# Changing a nanobody against a lasso peptide biosynthesis B2 protein

The surface covered by this nanobody combined helices, strands and connecting loops, with many nonpolar side chains, some exposed backbone and a few arginines. It belonged to the lasso peptide biosynthesis B2 protein of a Bacteroidota bacterium, and the sequence used may represent a single domain. All structures and effects on binding described here were computational predictions, not measurements.

Target sequence: MSSRNPVGRFFSLSAKEKKLFAEMALLVLWADVLTLFPLRYYKRCIEHVSSRKTENEEEFIRLVKKTLSRIRKYWFKEISCLAFSVATKKLLIRHGIPCILCIGLKKDNNRLSAHAWTYYKDIILTGYIPSESYTLIATL

Starting nanobody: EVQLQASGGGLVQAGGSLRLSCAASRSGLANWVFGWYRQAPGKQRELVASIWDETPGIYPDSVKGRFAISRDNAENTVYLQMNSLKPEDTAVYYCNTVRFGGRDFWGQGTQVTVSS

Co-folded model of the target and the binder:
Amino acid sequence: MSSRNPVGRFFSLSAKEKKLFAEMALLVLWADVLTLFPLRYYKRCIEHVSSRKTENEEEFIRLVKKTLSRIRKYWFKEISCLAFSVATKKLLIRHGIPCILCIGLKKDNNRLSAHAWTYYKDIILTGYIPSESYTLIATL
Amino acid sequence: EVQLQASGGGLVQAGGSLRLSCAASRSGLANWVFGWYRQAPGKQRELVASIWDETPGIYPDSVKGRFAISRDNAENTVYLQMNSLKPEDTAVYYCNTVRFGGRDFWGQGTQVTVSS
């Protein structure tokens, strides 16, 4: 009955869910700092997929999607799209899962803005961006 | 606030080369995406090259293999090397920059005319 209390909802999570939430939270803090610097200083940190094997990859991805949603909902401040996407890519590669960090331009009310997102296969993990609203310019 | 100065346009014969320059008014823009766009008369403005830090982005097929974007962070200048130019490359070329979660900034256009 404390479902509206963030602390109470966290304690109802399984051990797996808590562990992944903690890992992702640390990665968001890490990425929030690193993405203040030019890409050349942190690019190597997100290039190499670890040799770790994830037994049920599809189940893990479902858990990742839930974890990302929880982080976005309950984070204490706004998380930049670049930091969130870098953290998500780092999470997956730490677990031996290749993925692609994308950089694109979105046209919004006659203004261009730069956005980042992370794909796993054909799934965008870091949010919902309609394909017709952006132009892909770079991948990592 | 960023001001961009695009230069290097001109008249060139088909098969020739030009190098465009886009000079930024300040340093510290490595986390910003720089792009070159072109607009021919009666056509929509189209992206022809982009760069994030030192990493060139995807080129459209119309210019792939002929155009190359590069950057000199020491001078805060982004370059577009245009080789094997064709009459259909004739356009006004614009540079821009944009940061993640921020607004975009555009330079004045520079005319490129490729004669047959």

Residues were numbered sequentially along each chain, not by an antibody scheme. Each mutant was made from the best design so far, called the incumbent, and compared with it.

## G102I

Binder G102, in CDR3, only grazed target L112 and S113. G102I was predicted to impair binding and was dropped. The isoleucine made the same marginal contacts, so they did not explain the decline. A branched side chain may have restricted the loop without burying any useful surface.

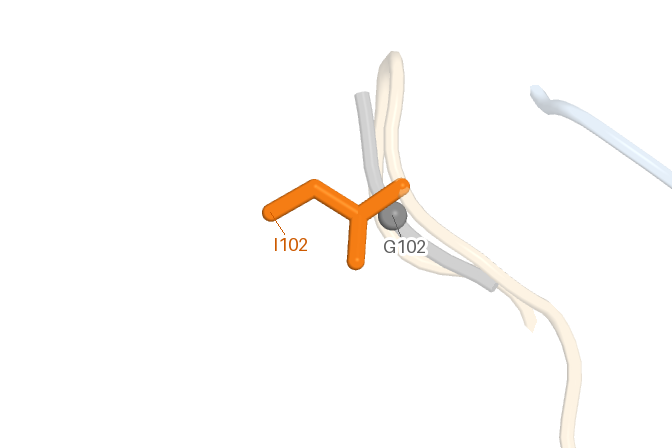
G102I is shown with no target residue near enough to draw, in the close-up colours of gray for the old side chain, orange for the new and blue for the target. These views use one predicted model apiece and draw its polar contacts as dashes; a bond that most other predictions lack is treated as absent in the text.

## G57A+F100Y

Binder G57, in CDR2, lay at the edge of target I137, while binder F100, in CDR3, packed against target C81, L82, I103, A114, H115 and A116. G57A+F100Y left the predicted hold far looser than the incumbent's and was rejected. No reliable pose emerged from which to read new contacts. The tyrosine hydroxyl may have suited the largely nonpolar pocket poorly, or alanine may have strained CDR2, but the two changes could not be separated.

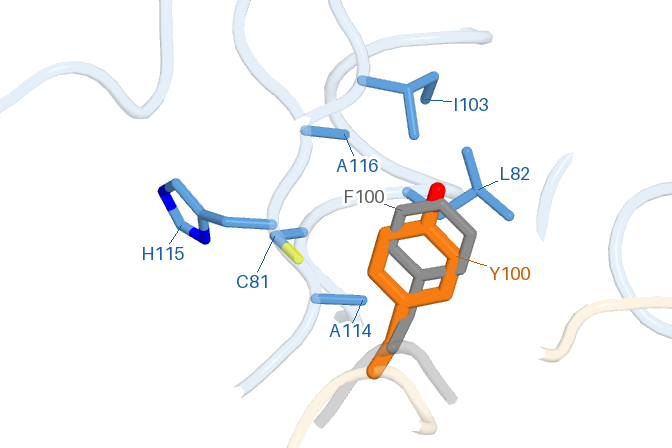
F100Y is shown with target C81, L82, I103, A114, H115 and A116.

## I58L

Binder I58, in CDR2, rested against target L136. I58L was likely neutral for binding, and the incumbent stayed. The leucine gave up that packing, while its backbone formed a hydrogen bond with the backbone of target I137. One modest interaction appeared to have replaced another.

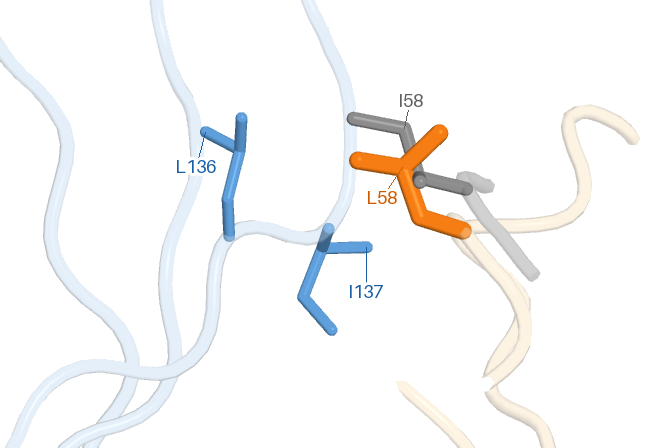
I58L is shown with target L136 and I137.

## V98L

Binder V98, in CDR3, packed against target S113 and A114. V98L made little difference to predicted binding and was not adopted. Leucine kept both contacts and reached target L105, but binder N31 lost its hydrogen bond to the backbone of target F37. There seemed to be room for a longer nonpolar side chain, though no net benefit.

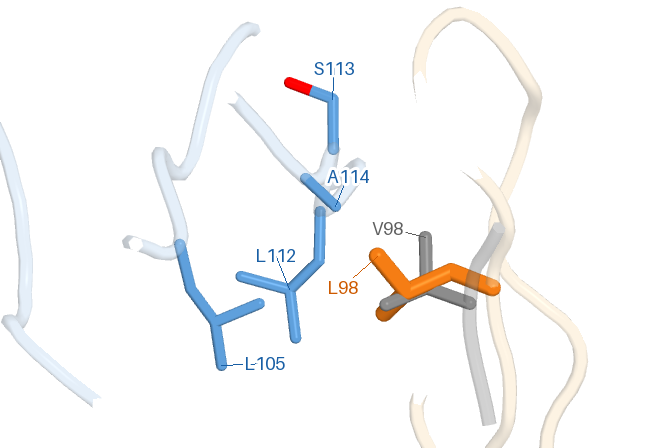
V98L is shown with target L105, L112, S113 and A114.

## V98Q+D104E

Binder V98 again lay against target S113 and A114, and binder D104, also in CDR3, packed on target L112 and hydrogen-bonded to its backbone. V98Q+D104E loosened the modelled hold greatly and was discarded. The complex could not be placed with confidence. Glutamine brought a polar group where valine and leucine had been accepted, and glutamate moved the carboxylate farther out. Either or both could have been responsible.

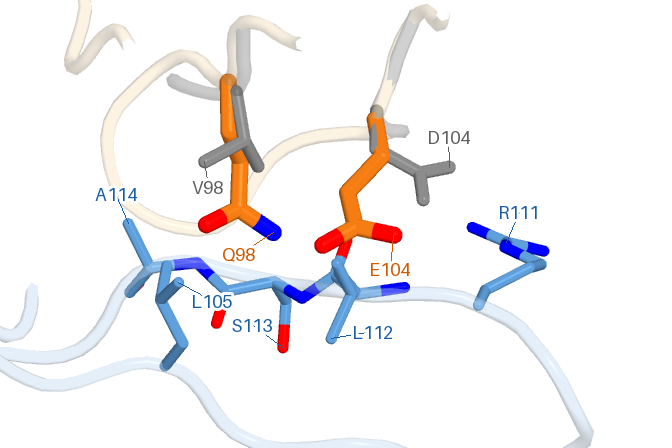
V98Q+D104E is laid onto the earlier design's pose, with target L105, R111, L112, S113 and A114.

## N96K

Binder N96, at the base of CDR3, made only slight contact with target L112. N96K was likely detrimental to binding, so the incumbent stood. Yet the lysine packed against target L112 and hydrogen-bonded to its backbone. These gains did not account for the outcome, although the cost of partly burying a positive charge may have outweighed them.

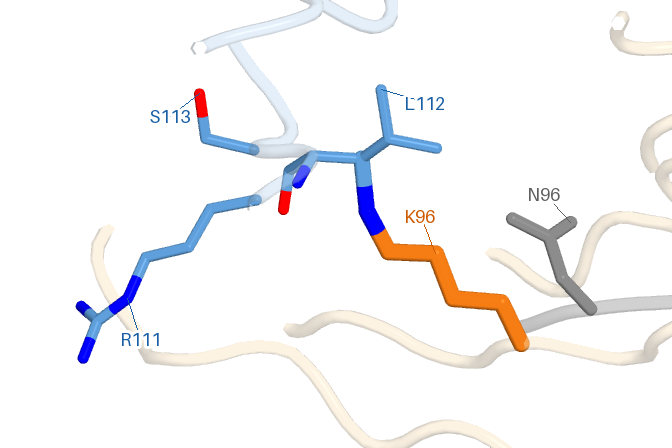
N96K is shown with target R111, L112 and S113.

## R103G

Binder R103, in CDR3, brushed target R111. R103G improved predicted binding and became the incumbent. Glycine itself only skimmed target R111 and L112, but other contacts appeared. Binder R99 formed a backbone-to-backbone hydrogen bond with target A114, binder D104 packed against target R111, and binder E54 packed against target R40. Removing a positive charge beside a target arginine probably eased repulsion, and glycine may also have let the loop settle closer.

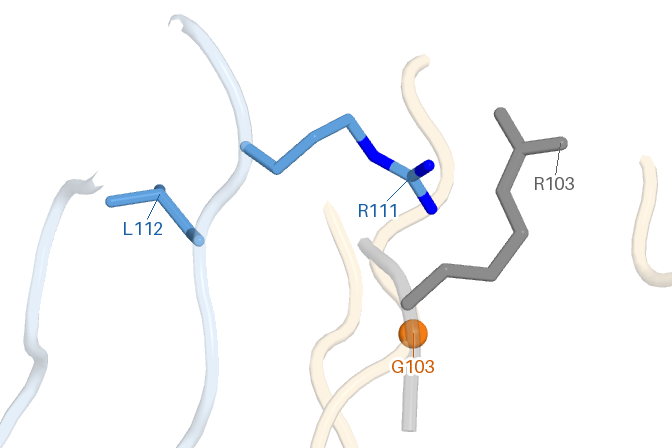
R103G is shown with target R111 and L112.

## F100S

Binder F100 still occupied the pocket lined by target C81, L82, I103, A114, H115 and A116. F100S left the computed hold far looser than the new incumbent's and was rejected. Serine scarcely reached target C81, L82 and A114, and binder D53 lost its packing against target R40. The small polar side chain probably left the pocket mostly empty, suggesting that nonpolar bulk mattered here.

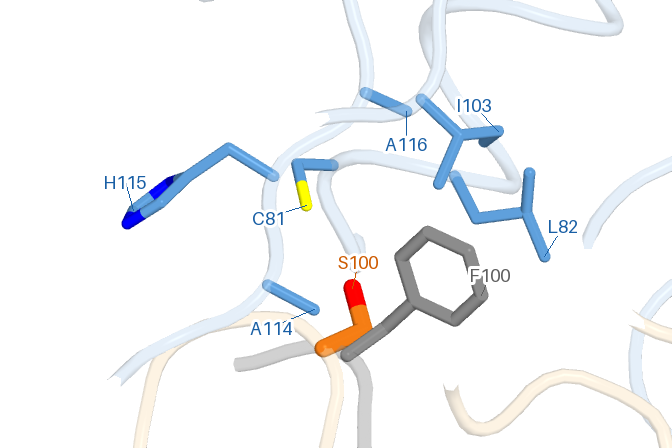
F100S is shown with target C81, L82, I103, A114, H115 and A116.

## T55A

Binder T55, in CDR2, lightly touched target L39 and K43. T55A was likely beneficial for binding and was carried forward with R103G. Alanine made only a glancing contact with target A138. Binder N31 gained packing against target L82 but lost its hydrogen bond to the backbone of target F37, and binder D53 lost its packing and hydrogen bond with target R40. This mixed exchange offered no clear explanation, though the smaller residue may have helped CDR2 reseat.

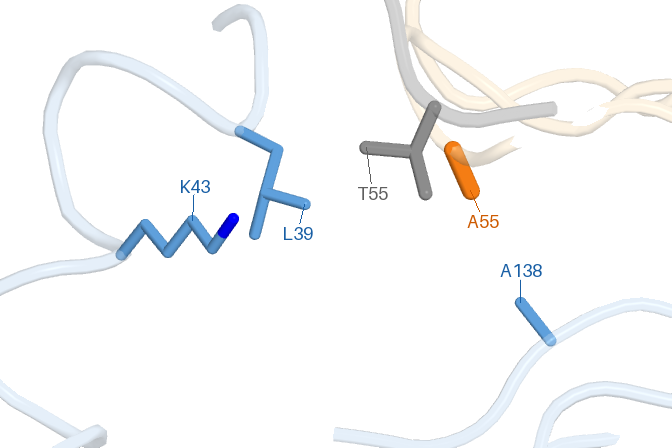
T55A is shown with target L39, K43 and A138.

## S50L

Binder S50, in CDR2, barely reached target L105 and I137. S50L did not appreciably move predicted binding and was not retained. Leucine packed against target L105, T135 and I137, but binder V33 lost contact with target L105, and binder D104 stopped packing on target R111. The new packing apparently came at the expense of existing contacts.

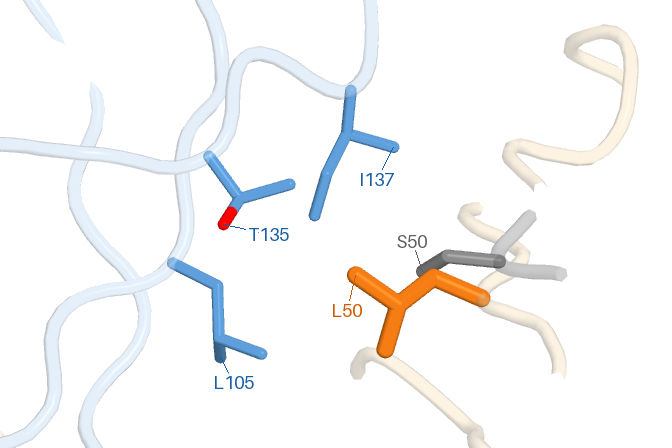
S50L is shown with target L105, T135 and I137.

## S50W

The incumbent thus still had binder S50 at the fringe of target L105 and I137. S50W made the predicted hold much looser and was dropped. Tryptophan touched the same target residues as leucine had, and binder A30 gained packing against target F37, so the contacts alone did not explain the loss. A space that accepted serine or leucine may have been too tight for a rigid indole ring.

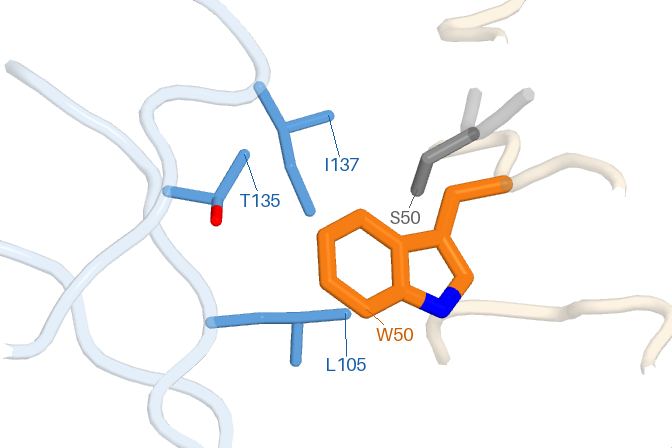
S50W is shown with target L105, T135 and I137.

## D104N

By this stage, binder D104 packed against target R111 and L112, made hydrogen bonds involving backbone atoms with both, and formed a salt bridge with target R111. D104N was likely to be strongly detrimental to binding and was rejected. Asparagine kept only the hydrogen bond to the backbone of target L112. Binder R99 also lost its bond to target A114, although framework residue Y37 of the binder gained packing on target L112. Because the two side chains are similar in size, the lost negative charge was the probable cause.

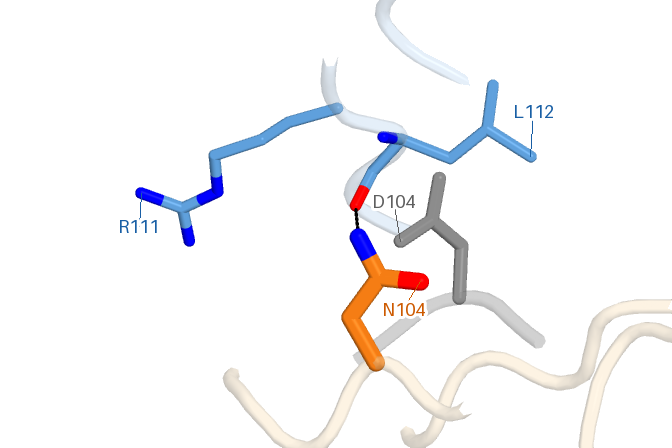
D104N is shown with target R111 and L112.

## A30S+F100M

Binder A30, in CDR1, packed against target P38, and binder F100 filled the pocket around target C81, L82, I103 and A114 to A116. A30S+F100M improved predicted binding, and both changes joined the incumbent. Serine kept the contact with target P38, and methionine kept all the pocket contacts except target L82. Binder E54 gained a hydrogen bond to the backbone of target R40, while binder R99 lost its bond to target A114. Unlike serine at position 100, flexible methionine plausibly supplied enough nonpolar bulk, but neither change was tested alone, so neither could be given the credit.

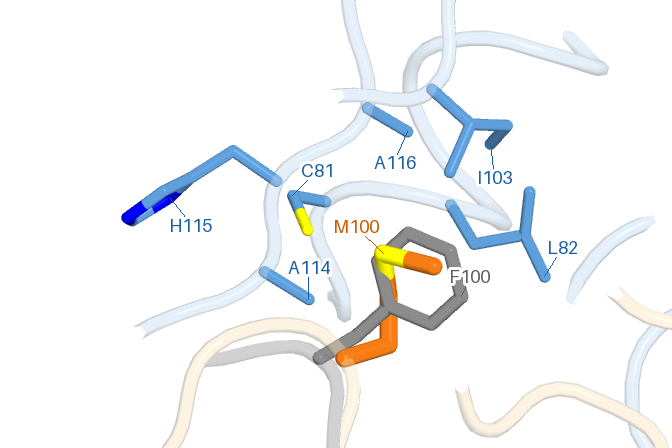
F100M is shown with target C81, L82, I103, A114, H115 and A116.

## D53F

Binder D53, in CDR2, packed against target P38 and L39 and hydrogen-bonded to the backbone of the latter. D53F left the modelled hold far looser and was discarded. Phenylalanine packed on target L39 and R40 but lacked that hydrogen bond, and neighbouring binder E54 lost its salt bridge, hydrogen bond and packing with target R40. Binder N31 regained its bond to target F37, apparently too little to compensate. The ring seemed to have displaced a polar network.

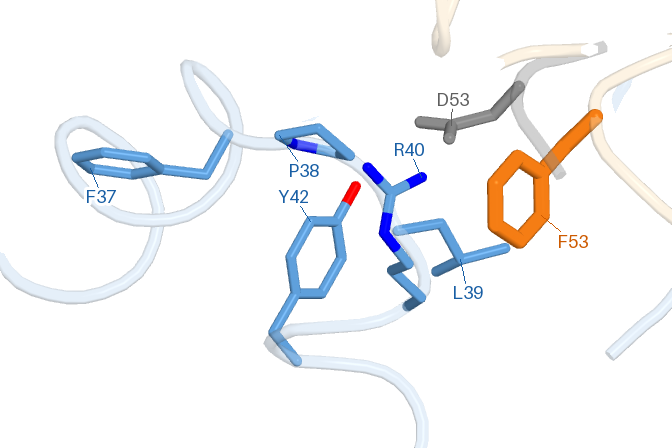
D53F is shown with target F37, P38, L39, R40 and Y42.

## D104N after A30S+F100M

In the updated incumbent, binder D104 still packed against target R111 and L112, with a salt bridge to the former and a hydrogen bond to the backbone of the latter. D104N was again likely detrimental to binding, though less severely, and was not kept. Only the hydrogen bond survived at this position. Elsewhere, binder W52 gained packing on target I137 and binder V33 lost it on target L105. A decline in both backgrounds supported a role for the charge pair.

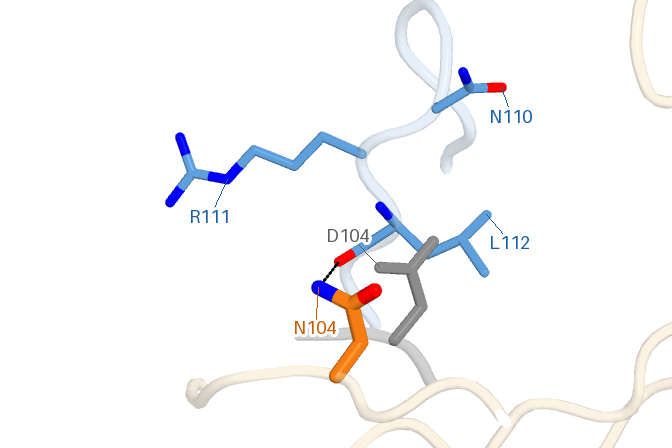
D104N is shown with target N110, R111 and L112.

## S30Y

Binder S30 lay against target P38. S30Y left predicted binding about where it was, and serine was retained. Tyrosine packed against both target F37 and P38. This position probably sat at an open rim, where a large side chain could fit without contributing much.

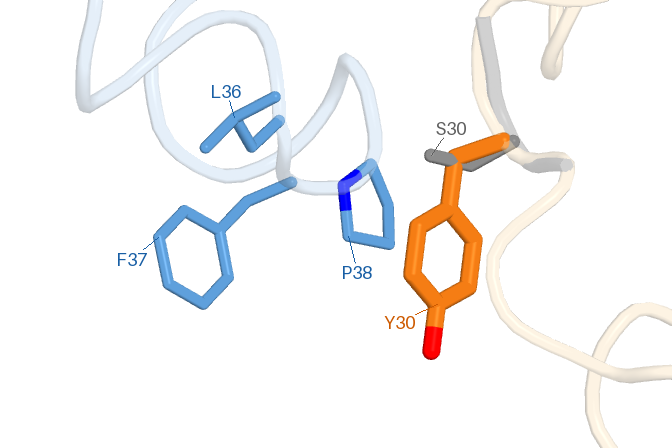
S30Y is shown with target L36, F37 and P38.

## The resulting design

The best design carried A30S+T55A+F100M+R103G. It was predicted to bind far better than the starting nanobody, with a confidently modelled interface.

Final nanobody: EVQLQASGGGLVQAGGSLRLSCAASRSGLSNWVFGWYRQAPGKQRELVASIWDEAPGIYPDSVKGRFAISRDNAENTVYLQMNSLKPEDTAVYYCNTVRMGGGDFWGQGTQVTVSS

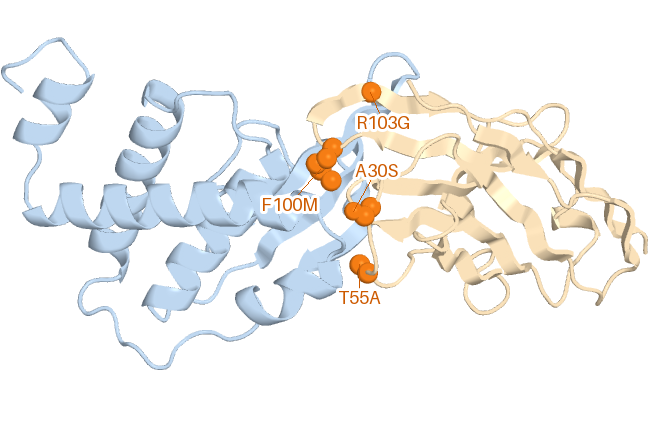
The whole final complex is shown with the target in pale blue, the binder in pale orange and the side chains that differ from the start as orange spheres.

## What the predictions favored

The predictions favored a sizeable nonpolar side chain, methionine or phenylalanine, at binder position 100, in the pocket around target C81, I103 and A114 to A116. Binder W52, never changed, covered adjoining target L39, L82, I103, A138 and L140. Binder V33, I58, V98 and W106 extended the nonpolar contact over target L105, L112 and I137, and binder G101 paired with the backbone of target A114.

Acidic residues complemented this packing. Aspartate was preferred at binder position 104, opposite target R111, while binder D53 bonded to the backbone of target L39 and binder E54 paired with target R40. Small residues were favored at binder positions 55, 102 and 103.

The changes to avoid were shrinking position 100 to serine, neutralizing position 104, placing a large ring at 50 or 53, and introducing lysine at 96 or isoleucine at 102. G57A+F100Y and V98Q+D104E were disfavored as pairs. Extra packing at binder positions 30, 50 and 98 brought no predicted gain, so added contact alone was a poor guide on this surface.